# Fitting a minibinder to a two-component transcriptional regulator

The surface this binder covers combines the face of a target helix with neighbouring loops, forming a hydrophobic patch bordered by charged side chains. The target is a two-component transcriptional regulator of the winged helix family, and the sequence here may be just one domain of it.

Target sequence: MRKILLVDDEPTVLKLTTMILERQNFEITSFDSPLKALEATDPNDYDLIISDLVMPKLNGLKFLKEIRNQAPDSKAIIISASADIARLQETDETDTQYLSKPFKFDELVDLINSVLE

Starting minibinder, 67 residues long: QEAAAARIRRLQTLLRQLQLFLPELKELFREAEDSGSDHHHHSHEDIEEIKEMIKFLMDEIEKVKSQ

Co-folded model of the target and the binder:
């Protein structure tokens, strides 16, 4: 069973995304704060990190950098508004995939499966 | 001014996100009922909560636009 760390400060989206991914036989550990996630988890325990980009106190890219300080090969999906995606992809992020919001459930699952293959 | 526009965009993005998730959740809960899983008594409450949040977001967007 693949293990996913999910971080999103919007509680309704966090709850719904967790429910949907669990039905796809993923084991989800979710946090509404990147700081709580960093304090409570060992990133080496996860096959994939999924994080929203825009969050209070610590954005998703800085969160991912902290994750990769401990687990340099961590696979990740950053969820971001469409306006940011082209610029983010141009900044040459290795092993990081991007998903624009709003997104469909199928788009997220397809991207996860692509990253984990 | 720009703060209000940015807030409207964030609210609209969340609204559209919930609107995309709602039919998928309805389908997942329907499939669970068909498979005999009866631990989903809260599925109607979850769907109603999302509908209420959608209505709240629509109202909040209009409120911000009128300011």
């Amino acid at each position: 069973m693949r293990k996913i760390l999910l971080v999103d400060d919007e509680p309704t989206v966090l709850k719904l995304t967790t429910m949907i991914l669990e039905r796809q036989n993923f084991e989800i550990t979710s946090f509404d704060s990147p700081l709580k996630a960093l304090e409570a988890t060992d990133p080496n325990d996860y096959d994939l990190i999924i994080s929203d980009l825009v969050m209070p106190k610590l954005n998703g890219l800085k969160f991912l950098k902290e994750i990769r300080n401990q687990a340099p090969d961590s696979k990740a999906i950053i969820i971001s508004a469409s306006a940011d995606i082209a610029r983010l992809q141009e900044t040459d992020e290795t092993d990081t995939q991007y998903l624009s919001k709003p997104f469909k459930f199928d788009e997220l699952v397809d991207l996860i499966n692509s990253v984990l293959e | 001014q720009e703060a209000a526009a940015a807030r409207i965009r964030r609210l609209q993005t969340l609204l559209r996100q919930l609107q995309l998730f709602l039919p998928e959740l309805k389908e997942l809960f329907r499939e669970a009922e068909d498979s005999g899983s009866d631990h989903h008594h809260h599925s109607h409450e979850d769907i109603e909560e999302i509908k209420e949040m959608i209505k709240f977001l629509m109202d909040e967007i209009e409120k911000v636009k009128s300011q």

The binder's first helix runs along the target's K101–K104 loop and reaches across the patch, while its second helix meets target K15 and L16. Each design is made from the best one so far, called the working design, and compared with it. All structures and binding effects here are computed predictions, and none has been measured.

## I50Y

On the second helix, binder I50 rests against target L16. What happens when it becomes tyrosine?

The modelled interaction gets much stronger, and I50Y enters the working design. Y50 lies against target M19 and R23 and hydrogen-bonds to R23. Binder D46 gains a salt bridge to R23, while binder E49 loses its bridge to target K15. A ring with a polar tip probably suits this spot, where methionine adjoins arginine.

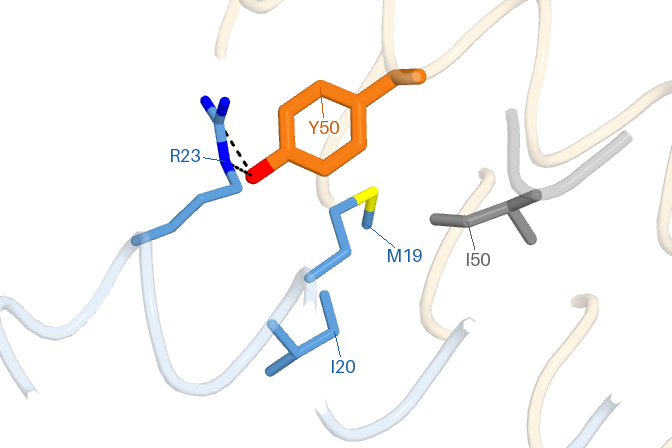
I50Y near target M19, I20 and R23, with the old binder laid onto the new pose, the old side chain gray, the new one orange and target residues blue. In every panel, a dashed line is a polar contact in that particular model; the text follows the consensus of the predictions, so the two can differ.

## E49D and L57A

Binder E49 now touches target M19 and forms a salt bridge with R23, and binder L57 contacts target L16. How does shortening both play out?

This design is superior by the score, so both replacements are kept. D49 retains the bridge and also packs against target R23, while A57 only grazes target L16. The shorter acid may fit the arginine better, though neither replacement is tested alone.

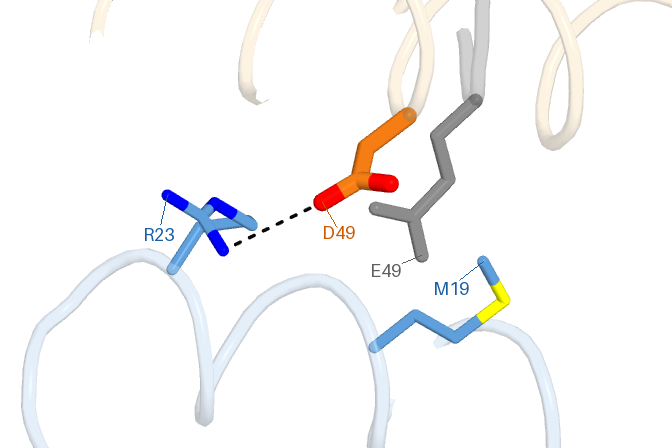
E49D beside target M19 and R23.

## L25N

Binder L25, on the first helix, sits against target I20 and F105. What does asparagine do here?

The modelled interaction becomes far weaker, and L25 stays. The variant cannot be placed reliably on the target, so its contacts are unknown. A polar amide is probably costly to bury between two hydrophobic side chains.

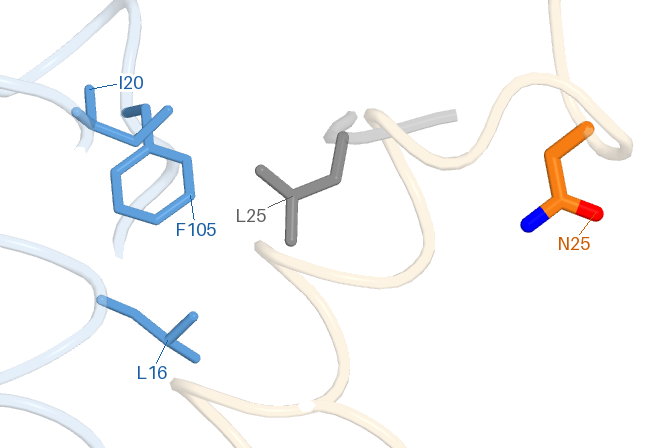
L25N laid onto the earlier design's pose, with target L16, I20 and F105.

## L14R, E52W, A57V and E60Y

Binder L14 contacts target E10, binder E52 contacts target M19, binder A57 grazes target L16, and binder E60 hydrogen-bonds to target T12. What follows from enlarging all four?

The result is far inferior by the score and is set aside. R14 forms a salt bridge with target E10, W52 meets target K15 and M19, and V57 reaches target L16. However, Y60 hardly meets target T12, and binder R10 loses its own bridge to target E10. These losses may outweigh the added packing, but no single replacement can be blamed.

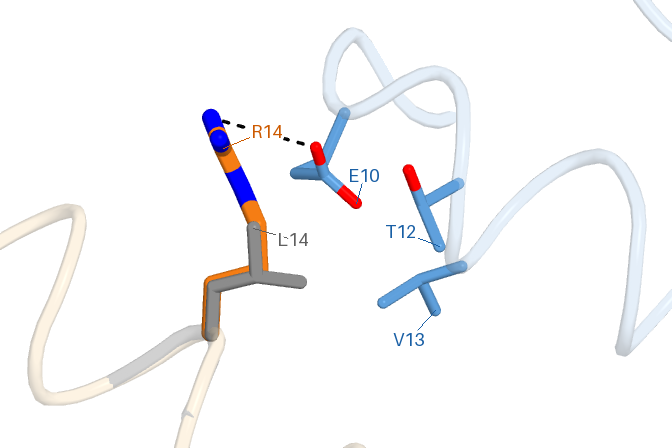
L14R with target E10, T12 and V13.

## D46A, F56L, E60R and E62A

On the second helix, binder D46 pairs with target R23, binder F56 covers target T12, K15 and L16, and binder E60 hydrogen-bonds to target T12. Binder E62 has no lasting contact. How does the design fare with all four replaced?

Its modelled interaction is stronger, and all four are carried forward. R60 forms a salt bridge with target E10, which binder R10 gives up, and still touches target T12. L56 keeps only target L16, A46 skims target R23, and A62 remains free. Removing three acids may suit a target with a net negative charge, although the individual contributions are unresolved.

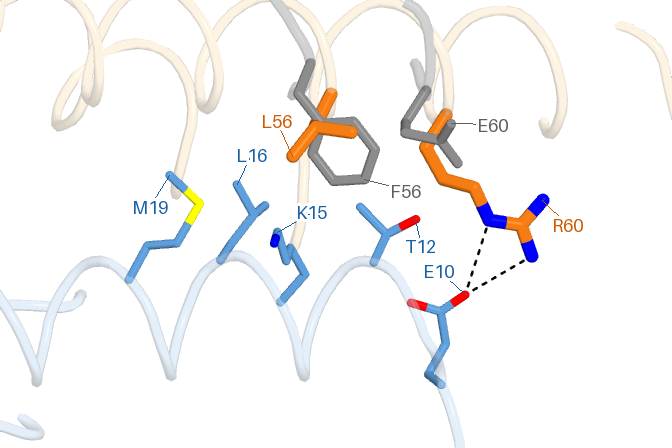
F56L and E60R with target E10, T12, K15, L16 and M19.

## E45K

Binder E45 only brushes target R23. Does reversing its charge matter?

The modelled interaction is essentially unchanged, and the working design keeps E45. K45 brushes the same arginine, probably too loosely for its charge to count.

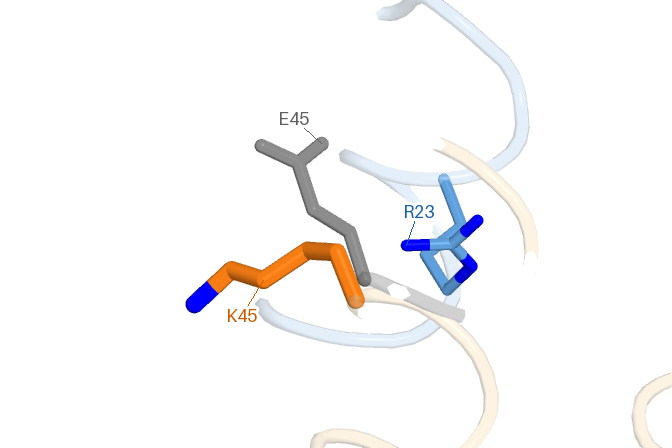
E45K near target R23.

## R10P and R16G

Binder R10 now forms a salt bridge with target D9, and binder R16 lightly touches target P102. What is the effect of proline and glycine at these sites?

By the score this design is far inferior, so both arginines remain. P10 has no lasting contact, and G16 stays marginal to target P102. The lost bridge may matter, and both new residues tend to destabilize helices.

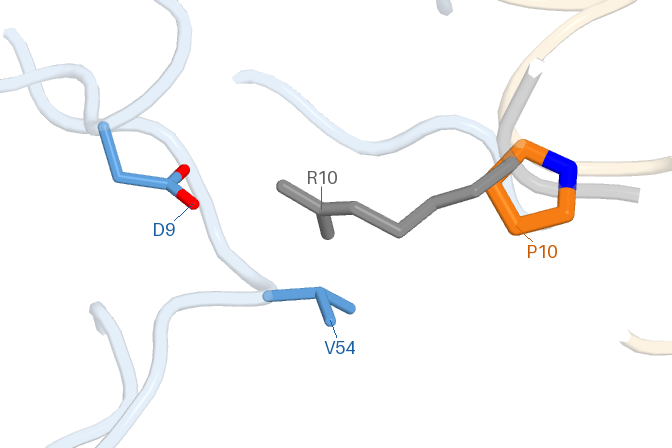
R10P with target D9 and V54.

## R10M and L14I

Binder R10 pairs with target D9, and binder L14 lies against target E10. What if they become methionine and isoleucine?

A much weaker modelled interaction results, and neither is kept. The binder shifts, placing M10 on target P102 and F103, and I14 on target V13, L16 and F105. Binder Q17 loses its packing against target P102 and F103. The original pair may help hold the first helix in register.

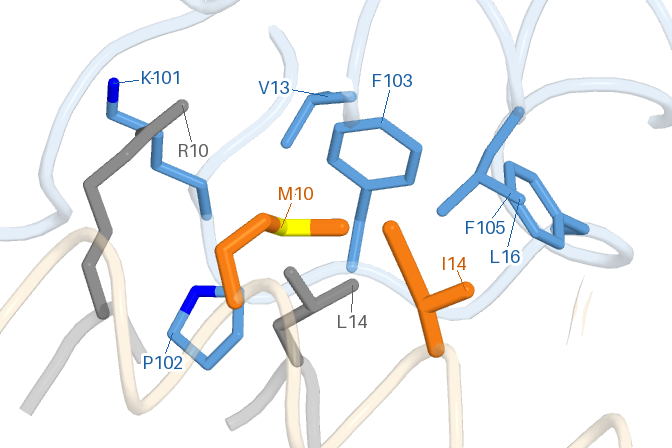
R10M and L14I with target V13, L16, P102, F103 and F105, the old binder laid onto the new pose.

## L20V and R60L

Binder L20 spans target P102, F103 and K104, while binder R60 bridges to target E10 and touches T12. How do valine and leucine compare?

The two designs are about level by the score, and the working design stands. V20 loses target F103, and L60 keeps target T12 without the bridge. Neither lost contact seems essential, unless the replacements offset each other.

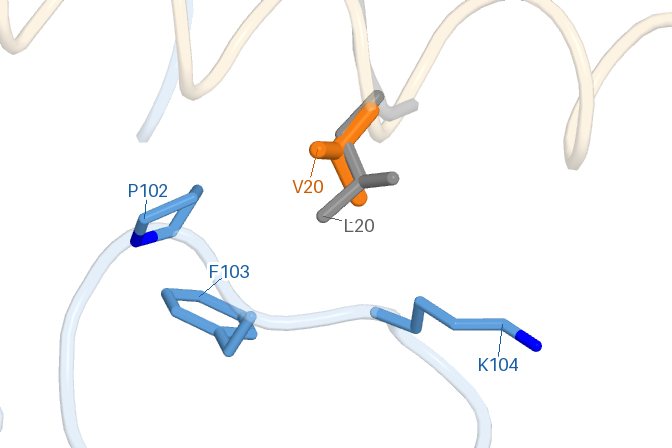
L20V against target P102, F103 and K104.

## F29H

Binder F29 has no persistent target contact in the working design. What comes of putting histidine there?

The modelled interaction gets much weaker, so F29 is retained. H29 has no persistent contact either, so the interface does not explain the result. The phenylalanine might support the binder's own fold.

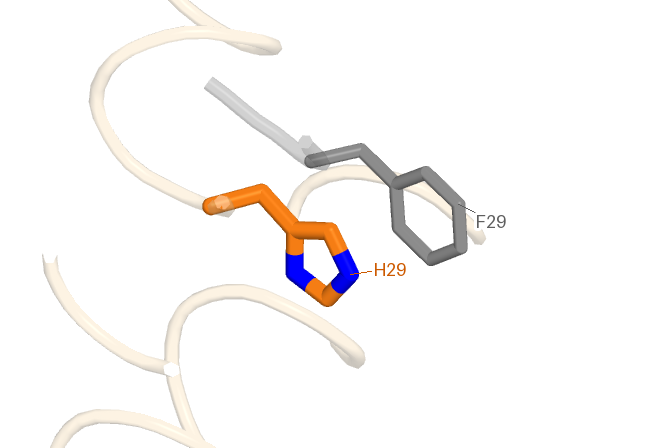
F29H, with the old binder laid onto the new pose and no target residue close enough to draw.

## F21S

The ring of binder F21 lies among target V13, F103 and F105. How does a small serine perform in its place?

There is little change by the score, and F21 stays. S21 touches only target F105, which suggests that the ring contributes less than its contacts imply.

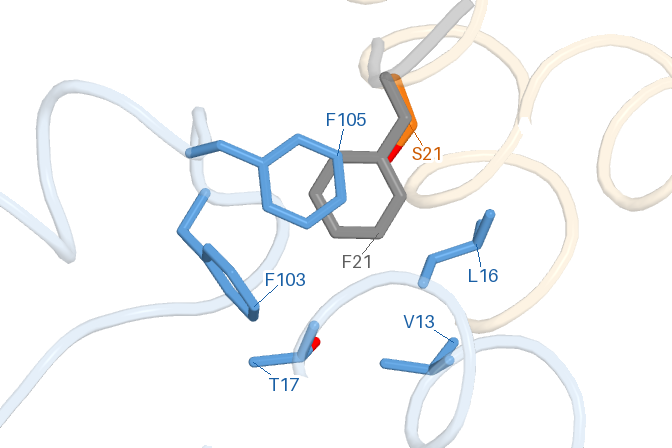
F21S with target V13, L16, T17, F103 and F105.

## D49Y

Binder D49 contacts target M19 and forms a salt bridge with R23. What does tyrosine bring to this position?

It makes the design far inferior by the score and is dropped. Y49 lies against target K15 instead, the bridge is gone, and binder Y50 no longer packs against target R23. The acid probably helps anchor this part of the helix at the arginine.

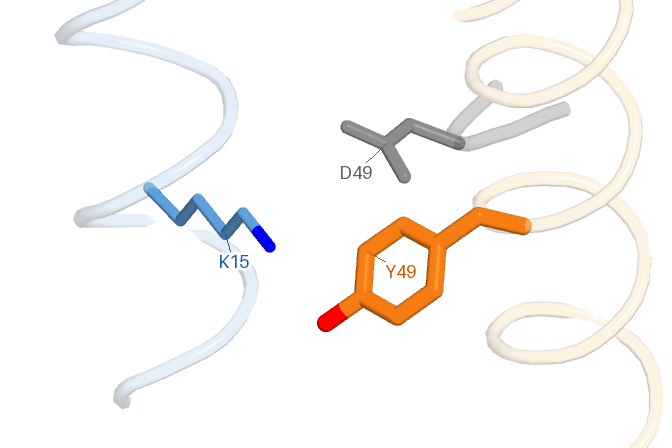
D49Y near target K15, with the old binder laid onto the new pose.

## L14S and E45L

Binder L14 rests on target E10, and binder E45 skims target R23. Where do serine and leucine leave the design?

The modelled interaction weakens, and the working design is unchanged. S14 still meets target E10, while L45 has no lasting contact. Other contacts rearrange, and binder E24 loses its hydrogen bond to the backbone of target D106. Since position 45 tolerates lysine, L14S is the likelier cause, though it is not isolated.

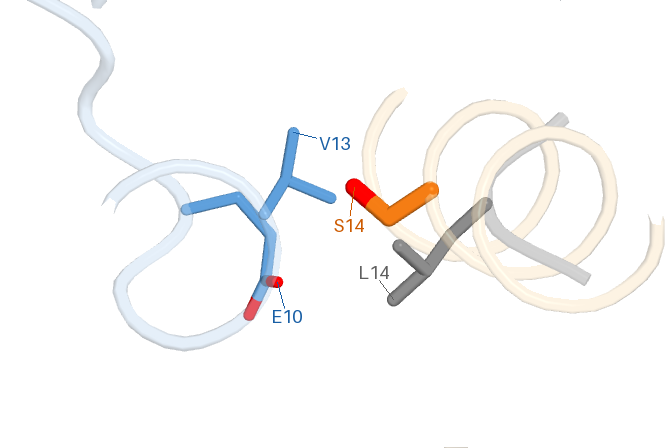
L14S with target E10 and V13.

## F21Y

Binder F21 touches target V13, F103 and F105. What does adding a hydroxyl to its ring do?

This design is inferior by the score and is not adopted. Y21 hydrogen-bonds to target T17 and contacts target L16, F103 and F105, leaving V13. Because serine is tolerated, the difficulty is probably fitting the longer side chain rather than polarity alone.

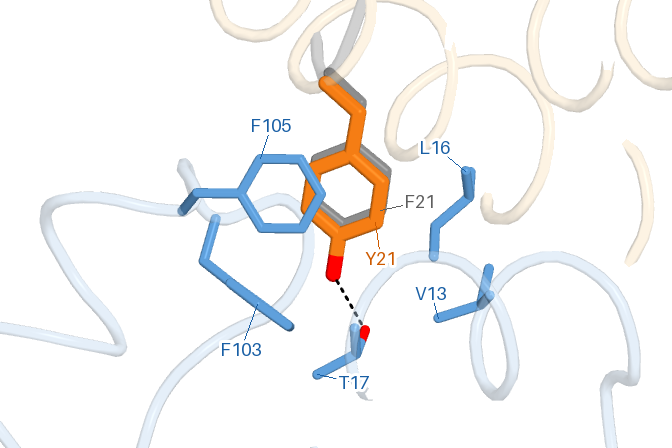
F21Y among target V13, L16, T17, F103 and F105.

## E52N and A57E

Binder E52 leans on target M19, and binder A57 just reaches target L16. What happens when the first loses its charge and the second gains one?

The modelled interaction is far weaker, and both replacements are discarded. Neither new residue holds a target contact, and the binder shifts, breaking the hydrogen bond from its E24 to the backbone of target F105. An acid beside hydrophobic target L16 may be unfavorable, as may the lost packing on M19.

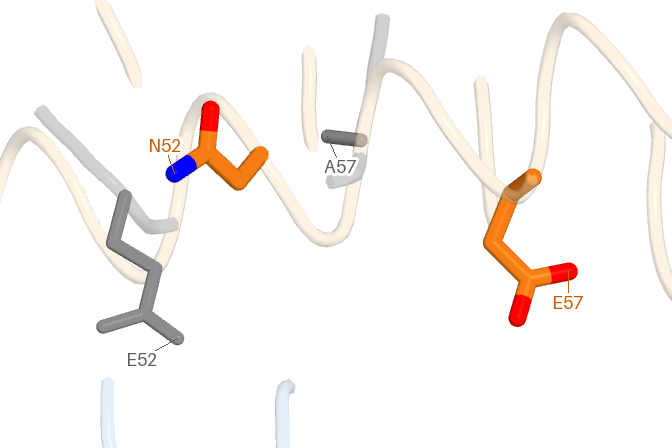
E52N and A57E, with the old binder laid onto the new pose and no target residue near enough to show.

## E24L

Binder E24 lies against target K104 and F105 and hydrogen-bonds to the backbone of F105 and D106, close to the negative charge of D106. How does an uncharged leucine fare?

It proves far inferior by the score, so E24 remains. L24 touches only target F105, and binder F21 loses target V13. The backbone hydrogen bonds, which a leucine side chain cannot make, appear to outweigh any repulsion between the acids.

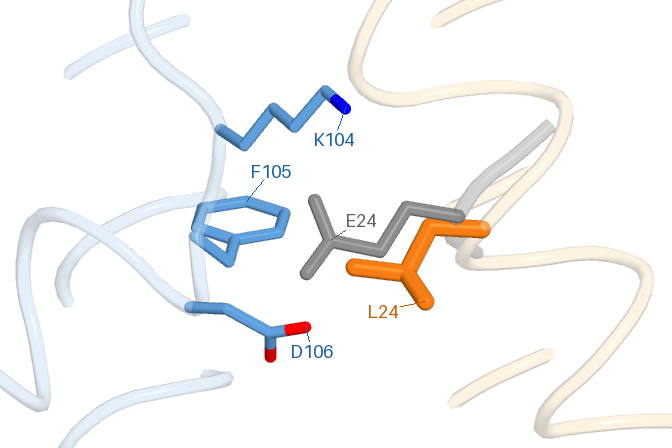
E24L with target K104, F105 and D106.

## R16K

Binder R16 makes only glancing contact with target P102. Does lysine alter anything?

The modelled interaction stays about the same, and R16 is kept. K16 preserves both the charge and the glancing contact, which probably explains the similarity.

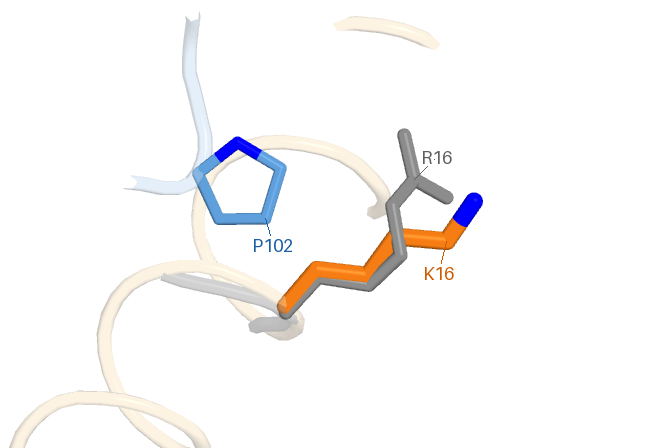
R16K near target P102.

## L28Y

Binder L28 scarcely reaches target I20. What results from a larger tyrosine?

The design is comparable by the score, and L28 stays. Y28 rests on target I20 and hydrogen-bonds to target D106. These gains may merely repay the cost of taking the polar groups out of water.

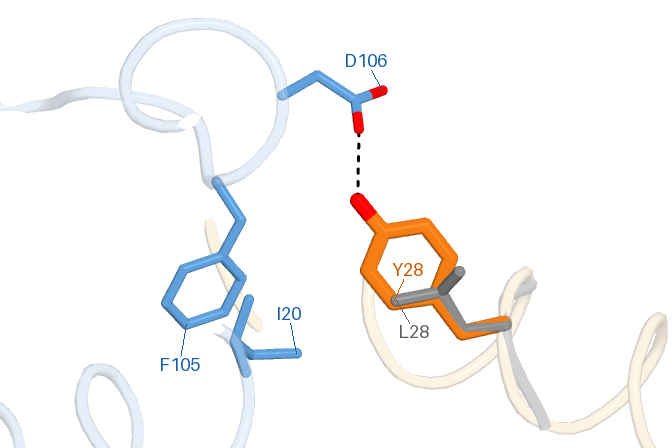
L28Y with target I20, F105 and D106.

## The resulting design

The best design overall carries D46A, E49D, I50Y, F56L, L57A, E60R and E62A, all on the second helix. It is far superior to the start by the score, and its interface is predicted with confidence.

Final sequence: QEAAAARIRRLQTLLRQLQLFLPELKELFREAEDSGSDHHHHSHEAIEDYKEMIKLAMDRIAKVKSQ

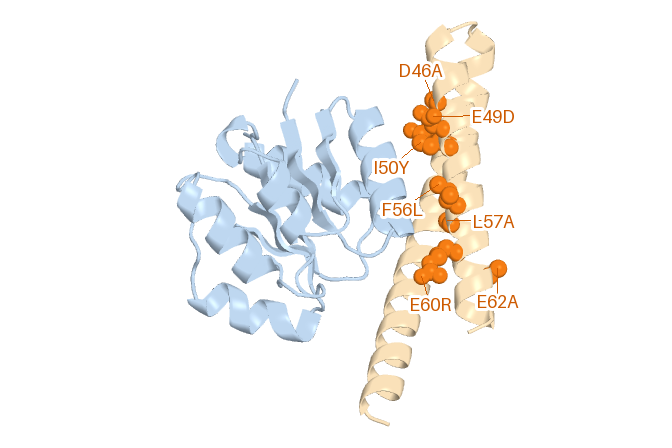
The whole final complex, with the target pale blue, the binder pale orange and side chains that differ from the start as orange spheres.

## What this target wants from a binder

The predictions favor an acid at binder position 49 and tyrosine at 50, both engaging target R23. On the first helix, they favor glutamate at 24 to hydrogen-bond with the backbone of target F105 and D106, and hydrophobic leucine at 25 against target F105. They also favor keeping binder F29, although it lacks a lasting target contact.

Evidence from combined replacements is less certain, but it supports binder R10 facing target D9, binder L14 on target E10, binder E52 on target M19, and a small, uncharged side chain at binder position 57. Binder Q17 bonds to the backbone of target F103, and binder M53 covers target L16, M19 and I20, but neither is tested.

The predictions disfavor a polar amide at binder position 25, tyrosine at 21 or 49, loss of the hydrogen bonds from 24, and proline together with glycine in the first helix. Extra contacts alone are a poor guide, since a new hydrogen bond or salt bridge can accompany a stronger, unchanged or weaker modelled interaction.